# Mutations in a nanobody directed at an anti-sigma factor antagonist

The target was an anti-sigma factor antagonist from Streptomycetaceae: MGRGGDDSARPVEVAVRRSGGAMVLAVRGELDLDSFEPLRAALSEAVRQDASLVVVDMSQVTFCDSSTMNVLLRADADLGPGRLRIAAPSPFVARLFGLVGLQMVLPLRDTVEEALAGSEDLA

The starting binder was a nanobody (VHH): EVQLVESGGGLVKPGGSLRLSCAASGRTSRIIVMAWFRQAPGKEREFVSAINLGGITFYADSVKGRFTISRDNAKNSLYLQMNSLRAEDTAVYYCAATYYIADVYDRDTYVYWGQGTLVTVSS

This is the structural model for those sequences.
């Protein structure tokens, strides 16, 4: 049997929901080159749908490497300015973002609710 | 679309100083890394220095301790303070930028390039 309820060996999961005109992508797991594909695919679909706002909920993400950060940056570029926001990164993940300055490109918010607020600020 | 324009090149004596500037315009909000490269006549374009949005700096061994890179994210400007200049620093200096996280030393990872500014170090 596994290592109990806190086993981080589970694959990355992405749950997609709508909140008004926005898409919320709730991600769970450790994100790296070998595991980011479900997130990349969900972001690609959000781009195809021309979503007015995409929020990536990272509250259950335990690790995020540079390859995944590039997936996020590519999605931001494809969506256009101001349409991709990051919600609820752990202090550790937020620190990883800080090393490259990702937060200066992609807005970080403490909660999904805050990431969804101010959607009227988008042009 | 990002446009980079270098300035500040000129003629200087060995031991002297120059300060190069690079103004970025266009869709600059997604630029993750900015860098200086240089190319002497008959040589390959070579890495000089880079700085990411997080403020982490990188230098070629040949310029460490003499050159200082800095970045003003609000003005979308990149600077290179060059002190203790030597004849071998004579080159056309290019500003470069990229929107993704990659090997900062590899010129092929940079997407945007300026036209260059000539620095001549001569007695």
């Amino acid at each position: 049997m596994g290592r109990g309820g806190d086993d981080s060996a589970r694959p990355v999961e992405v749950a997609v929901r709508r909140s008004g005109g926005a898409m919320v992508l709730a991600v769970r797991g450790e994100l790296d080159l070998d595991s980011f594909e479900p997130l990349r695919a969900a972001l690609s679909e959000a781009v195809r749908q021309d979503a007015s706002l995409v929020v990536v909920d990272m509250s259950q993400v335990t690790f995020c490497d540079s390859s995944t950060m590039n997936v996020l940056l590519r999605a931001d570029a494809d969506l256009g300015p101001g349409r991709l926001r990051i919600a609820a990164p752990s202090p550790f993940v937020a620190r990883l973002f800080g090393l490259v300055g990702l937060q200066m490109v992609l807005p970080l918010r403490d909660t999904v609710e805050e990431a969804l607020a101010g959607s009227e600020d988008l042009a | 679309e990002v446009q980079l324009v270098e300035s500040g090149g000129g003629l200087v004596k060995p031991g002297g100083s120059l300060r190069l500037s690079c103004a970025a315009s266009g869709r600059t909000s997604r630029i993750i890394v900015m860098a200086w490269f240089r190319q002497a006549p008959g040589k390959e374009r070579e890495f000089v220095s880079a700085i990411n949005l997080g403020g982490i700096t990188f230098y070629a061994d040949s310029v460490k301790g003499r050159f200082t890179i800095s970045r003003d994210n609000a003005k979308n400007s990149l600077y290179l303070q060059m002190n203790s200049l030597r004849a071998e620093d004579t080159a056309v200096y290019y500003c470069a930028a990229t929107y993704y996280i990659a090997d900062v030393y590899d010129r092929d990872t940079y997407v945007y390039w300026g036209q260059g500014t000539l620095v001549t170090v001569s007695s």

The site was a largely helical surface formed by target residues Ser66 to Ala77 and Gly98 to Val105. The nanobody's CDR1 met the first stretch, CDR2 met the second, and CDR3 reached both. Residues are numbered sequentially along each chain, without an antibody scheme. All structures were computed, and every binding outcome is a prediction drawn from a modeled interface rather than a measurement.

## Trial 1: Arg30 to Phe

Arg30 to Phe amounted to a large downgrade in predicted binding. In the starting design, this CDR1 arginine rested against target Ala77. With an aromatic ring replacing the flexible, charged chain, the binder could not be placed reliably, which left the cause unclear. The start remained the working design.

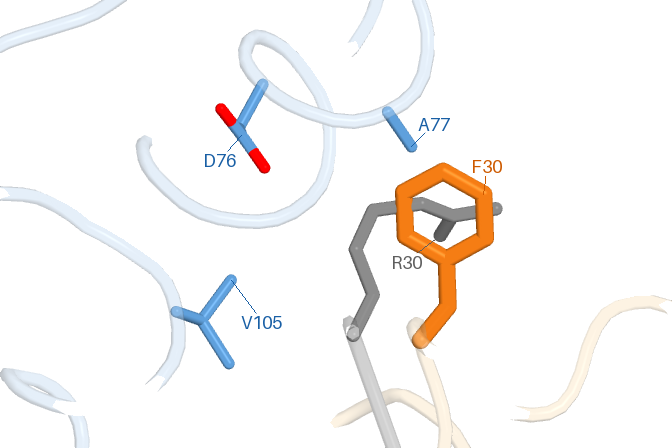
Arg30 to Phe near target Asp76, Ala77 and Val105, with the old side chain gray, the new one orange and target residues blue. Only one of the repeated predictions is pictured each time, with dashes for its possible hydrogen bonds; some don't hold up in repeat predictions, and the text doesn't count them.

## Trial 2: Leu53 to Asp

Leu53 to Asp was predicted to be strongly destabilizing for binding. The CDR2 leucine had lain against target Gly101 and Met104, whereas the variant had no dependable bound arrangement. A carboxylate probably suited this nonpolar patch poorly, since it would shed water without gaining a charged partner. Leucine was kept.

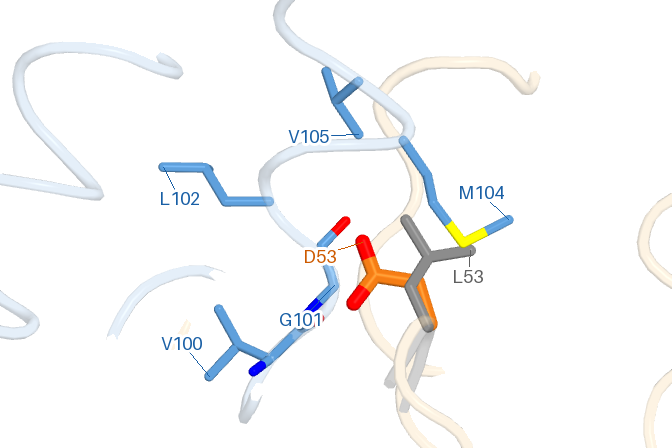
Leu53 to Asp, laid onto the earlier design's pose, near target Gly101 and Met104.

## Trial 3: Asn52 to Glu and Ile56 to Met

Here Asn52 to Glu with Ile56 to Met sharply lowered predicted binding. In CDR2, Asn52 had hydrogen-bonded to the backbone of target Leu99 and touched target Val100, while Ile56 leaned on that same leucine. The variant's placement was uncertain. Glutamate lacks asparagine's amide donor and methionine is more flexible than isoleucine, so either could have been responsible. Neither was retained.

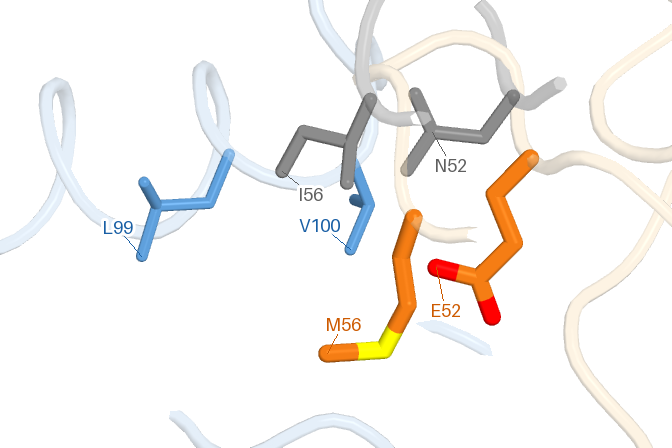
Asn52 to Glu and Ile56 to Met beside target Leu99 and Val100.

## Trial 4: Tyr99 to Phe

The computed result for Tyr99 to Phe was a gain in binding. This CDR3 residue only grazed target Leu73, with or without its hydroxyl. Its neighbor in the binder, Tyr100, however, now settled against target Asn70, Leu73 and Arg74, suggesting an indirect benefit through the seating of the loop. The variant became the working design.

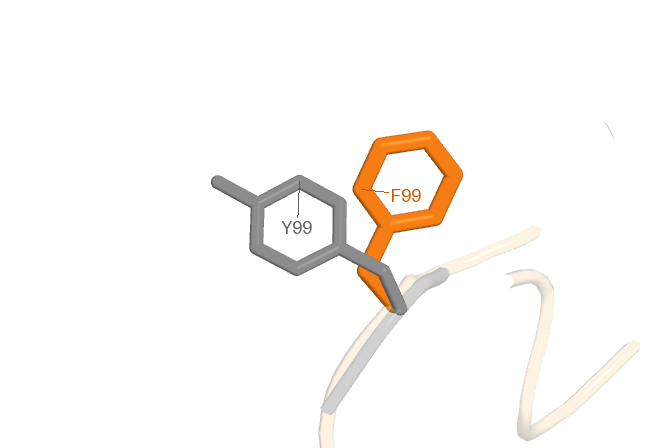
Tyr99 to Phe, with no target residue close enough to be drawn.

## Trial 5: Tyr100 to Leu

According to the model, Tyr100 to Leu likely diminished binding. Leucine still reached target Asn70 and Arg74 but lost Leu73. The smaller side chain apparently could not span as much of the helix as the flat ring, and tyrosine stayed.

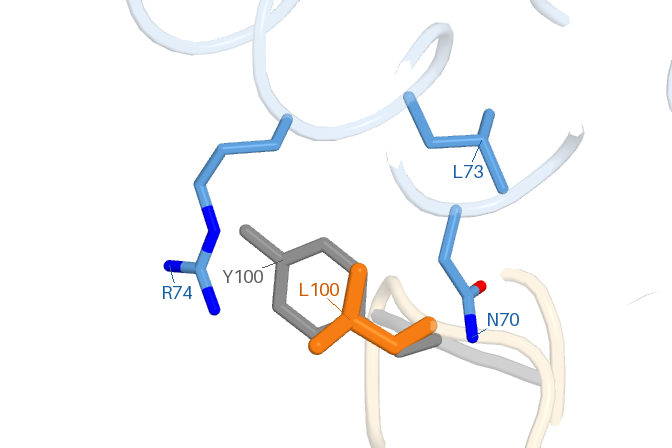
Tyr100 to Leu beside target Asn70, Leu73 and Arg74.

## Trial 6: Arg30 to Met and Gly54 to Gln

Arg30 to Met with Gly54 to Gln represented a severe downgrade in modeled binding. In the working design, Arg30 formed a salt bridge with target Asp76, hydrogen-bonded to its backbone and touched target Ala77. Binder Gly54 shared a main-chain hydrogen bond with target Val100. No trustworthy complex emerged for the variant. Methionine removed the charge and glutamine may have crowded the close approach of CDR2, but their effects could not be separated. Both were dropped.

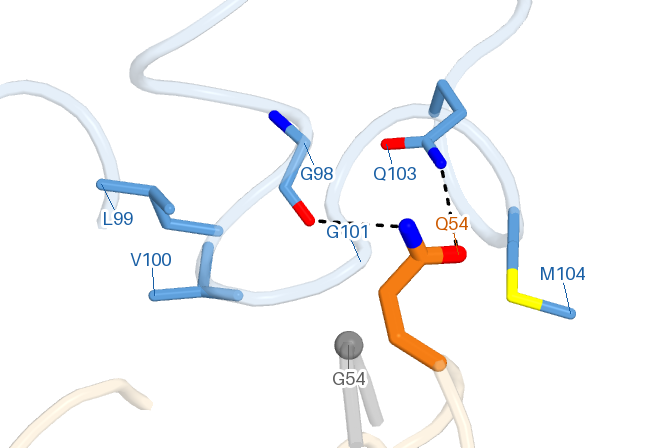
Gly54 to Gln near target Leu99, Val100, Gly101 and Met104.

## Trial 7: Arg30 to Tyr

The prediction for Arg30 to Tyr was a marked destabilization of binding. Tyrosine lay against target Asp76 and Ala77 but made neither the salt bridge nor the hydrogen bond, and binder Tyr100 lost contact with target Leu73 and Arg74. The ring's contacts seemingly did not repay these losses, and the working design was unchanged.

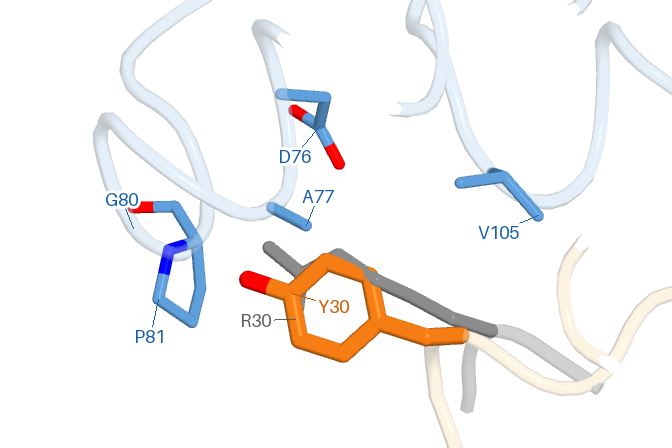
Arg30 to Tyr near target Asp76, Ala77 and Val105.

## Trial 8: Ile101 to Thr

Here Ile101 to Thr greatly lowered expected binding. The CDR3 isoleucine had nestled among target Ser66, Met69, Leu73 and Val100, with its backbone hydrogen-bonded to target Asn70. Threonine kept that bond and added others to Asn70 and the Ser66 backbone, but retained only Val100 as a packing partner. Elsewhere, binder Ile32 gained target Val105, while binder Tyr100 lost Leu73. Extra hydrogen bonds appeared a poor exchange for buried nonpolar surface, and isoleucine was kept.

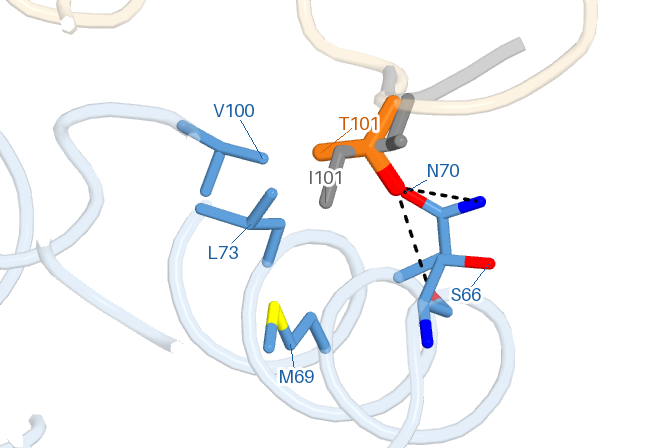
Ile101 to Thr among target Ser66, Met69, Asn70, Leu73 and Val100.

## Trial 9: Arg30 to Phe and Tyr110 to Phe

The call for Arg30 to Phe with Tyr110 to Phe was a predicted gain in binding. Binder position 30 gave up target Asp76 and Ala77 to meet Met104, whose sulfur-containing side chain is a good partner for an aromatic ring. Position 110, in CDR3, made no lasting target contact in either form.

Arg30 to Phe had fared badly in trial 1, so its effect apparently depended on binder Phe99, Phe110 or both. Neither new mutation could be credited alone, and both entered the working design.

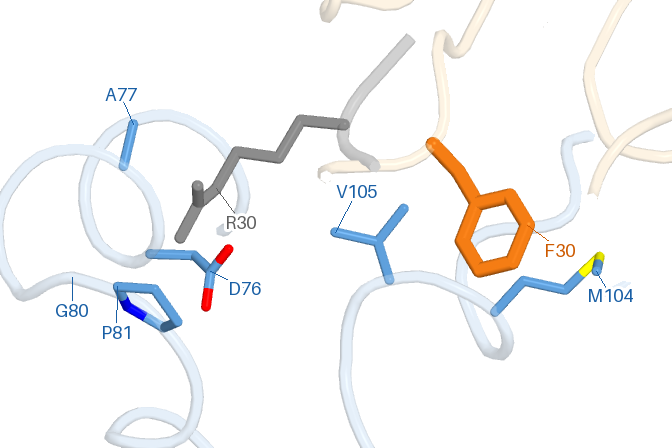
Arg30 to Phe near target Asp76, Ala77, Met104 and Val105.

## Trial 10: Tyr100 to Glu and Ile101 to Gln

The model indicated that Tyr100 to Glu with Ile101 to Gln likely weakened binding severely. Together the original residues had covered target Ser66, Met69, Asn70, Leu73, Arg74 and Val100, and the variant could not be positioned with confidence. Loss of nonpolar bulk was a plausible cause, consistent with trials 5 and 8, although each mutation's share was unknown. The pair was discarded.

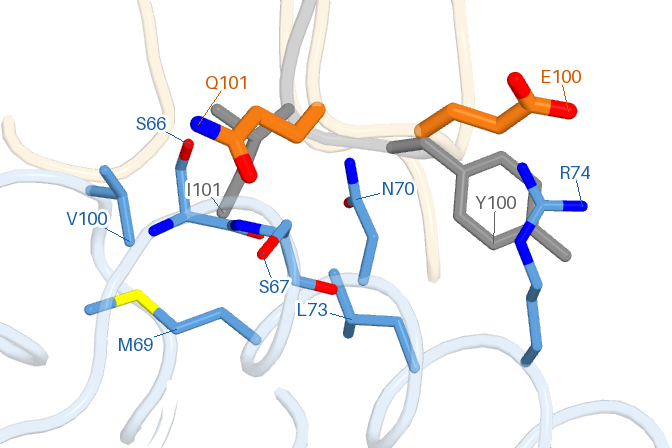
Tyr100 to Glu and Ile101 to Gln, laid onto the earlier design's pose, near target Met69, Asn70, Leu73 and Arg74.

## Trial 11: Asn52 to Thr and Tyr100 to Phe

Asn52 to Thr with Tyr100 to Phe was a major downgrade in computed binding. Binder Asn52 had bonded to the backbone of target Leu99, and binder Tyr100 had covered target Asn70, Leu73 and Arg74. The variant gave no reliable interface. Threonine may have been too short for that bond, or the tyrosine hydroxyl may have mattered. Neither mutation went forward.

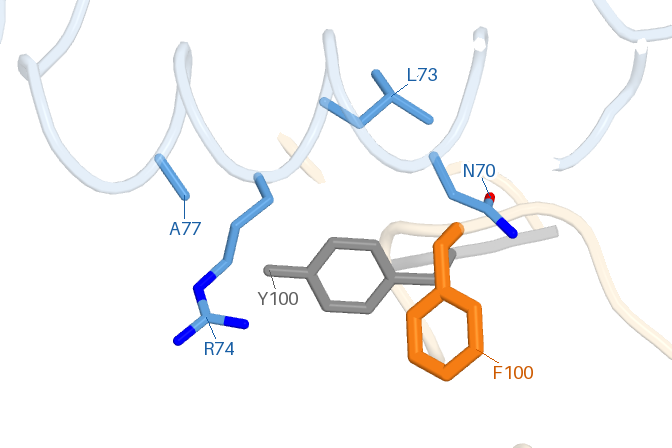
Tyr100 to Phe near target Asn70, Leu73, Arg74 and Ala77.

## Trial 12: Phe99 to Tyr

Reverting Phe99 to Tyr was modeled as highly destabilizing for binding. Although the phenylalanine only brushed target Leu73, restoring the hydroxyl left the complex poorly defined. This echoed trial 1, which also combined binder Phe30 with Tyr99. Phe99 was retained.

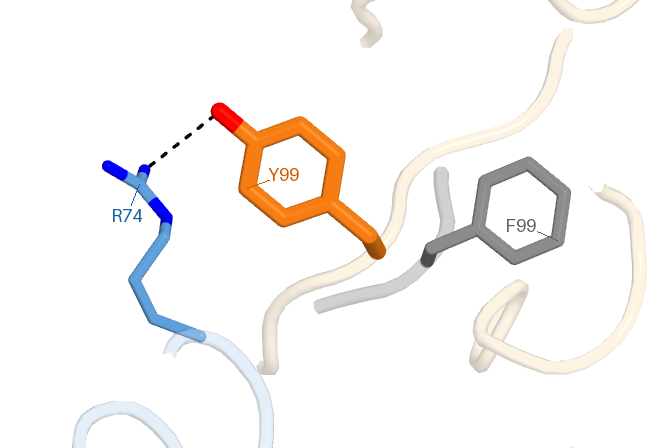
Phe99 to Tyr near target Arg74.

## Trial 13: Val111 to Gly

Here Val111 to Gly raised predicted binding. Neither residue at this CDR3 position touched the target consistently, so contacts did not explain the result. Glycine's backbone freedom may have eased the loop's conformation. The mutation joined the working design.

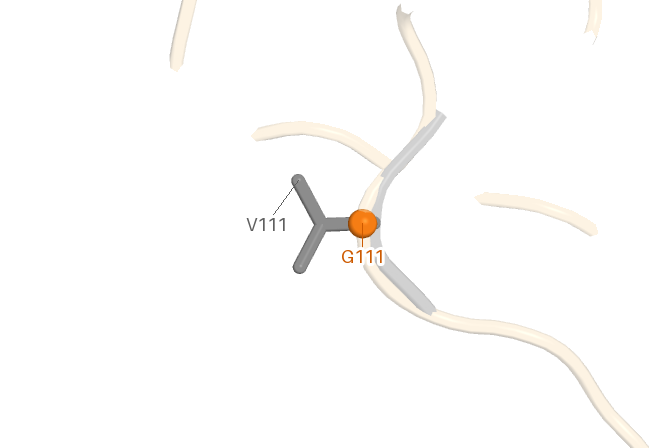
Val111 to Gly, with no target residue near enough to be shown.

## Trial 14: Phe99 to Tyr

The computed result for Phe99 to Tyr, now alongside Gly111, was a large loss of binding. Both rings merely skimmed target Leu73. Binder Phe30 gained target Val105 and binder Asn52 gained target Val100, but binder Ile56 parted from target Leu99. These distant shifts suggested that the hydroxyl altered how the nanobody sat, without clearly accounting for so large a loss. Phenylalanine stayed.

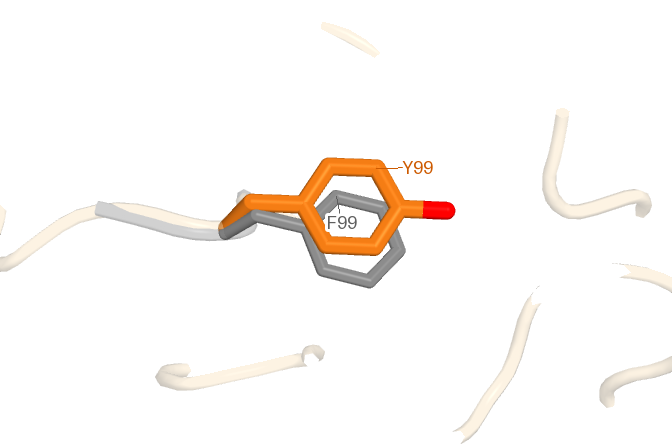
Phe99 to Tyr, with no target residue within drawing distance.

## Trial 15: Phe30 to Arg and Asn52 to Val

By the model's account, Phe30 to Arg with Asn52 to Val likely diminished binding greatly. Arginine left target Met104 and recovered the salt bridge and hydrogen bond with Asp76, along with the Ala77 contact. Valine touched target Val100 but, having no polar group, lost the bond to the target's Leu99 backbone. Either mutation could have contributed, and neither was kept.

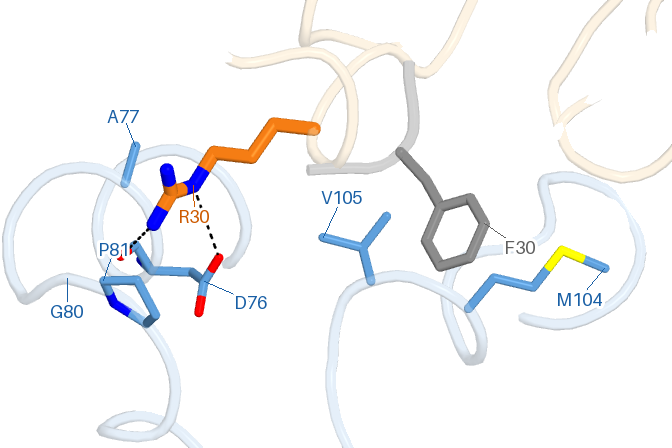
Phe30 to Arg near target Asp76, Ala77, Met104 and Val105.

## The final design

The best design came from trial 13 and carried Arg30 to Phe, Tyr99 to Phe, Tyr110 to Phe and Val111 to Gly. Its interface was modeled with confidence, and its predicted binding was far better than that of the start.

Its sequence was: EVQLVESGGGLVKPGGSLRLSCAASGRTSFIIVMAWFRQAPGKEREFVSAINLGGITFYADSVKGRFTISRDNAKNSLYLQMNSLRAEDTAVYYCAATFYIADVYDRDTFGYWGQGTLVTVSS

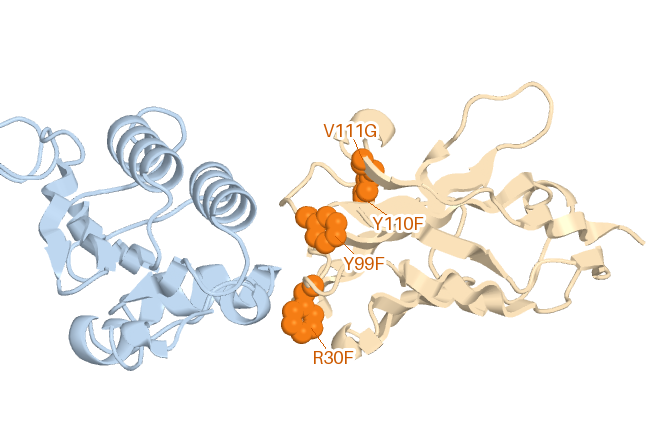
The final complex, with the target pale blue, the binder pale orange and side chains that differ from the start as orange spheres.

## What the predictions favored

In CDR3, the predictions favored Tyr100 across target Asn70, Leu73 and Arg74, and hydrophobic Ile101 against target Ser66, Met69 and Val100. In CDR2, they favored keeping Asn52 and Gly54 bonded to the target backbone, with nonpolar Leu53 on target Gly101 and Met104 and Ile56 on target Leu99, although only Leu53 was tested alone. In CDR1, Ile32 lay on target Leu73 and was never varied, while Phe30 on target Met104 was favored only in the company of binder Phe99 and Phe110. Binder Phe99 and Gly111 each helped despite little or no direct contact.

The predictions argued against a negative charge at binder position 53, tyrosine at 30 or 99, a smaller aliphatic residue at 100 and a polar one at 101. Every variant that replaced Asn52 also fared far worse, though always with a second mutation present.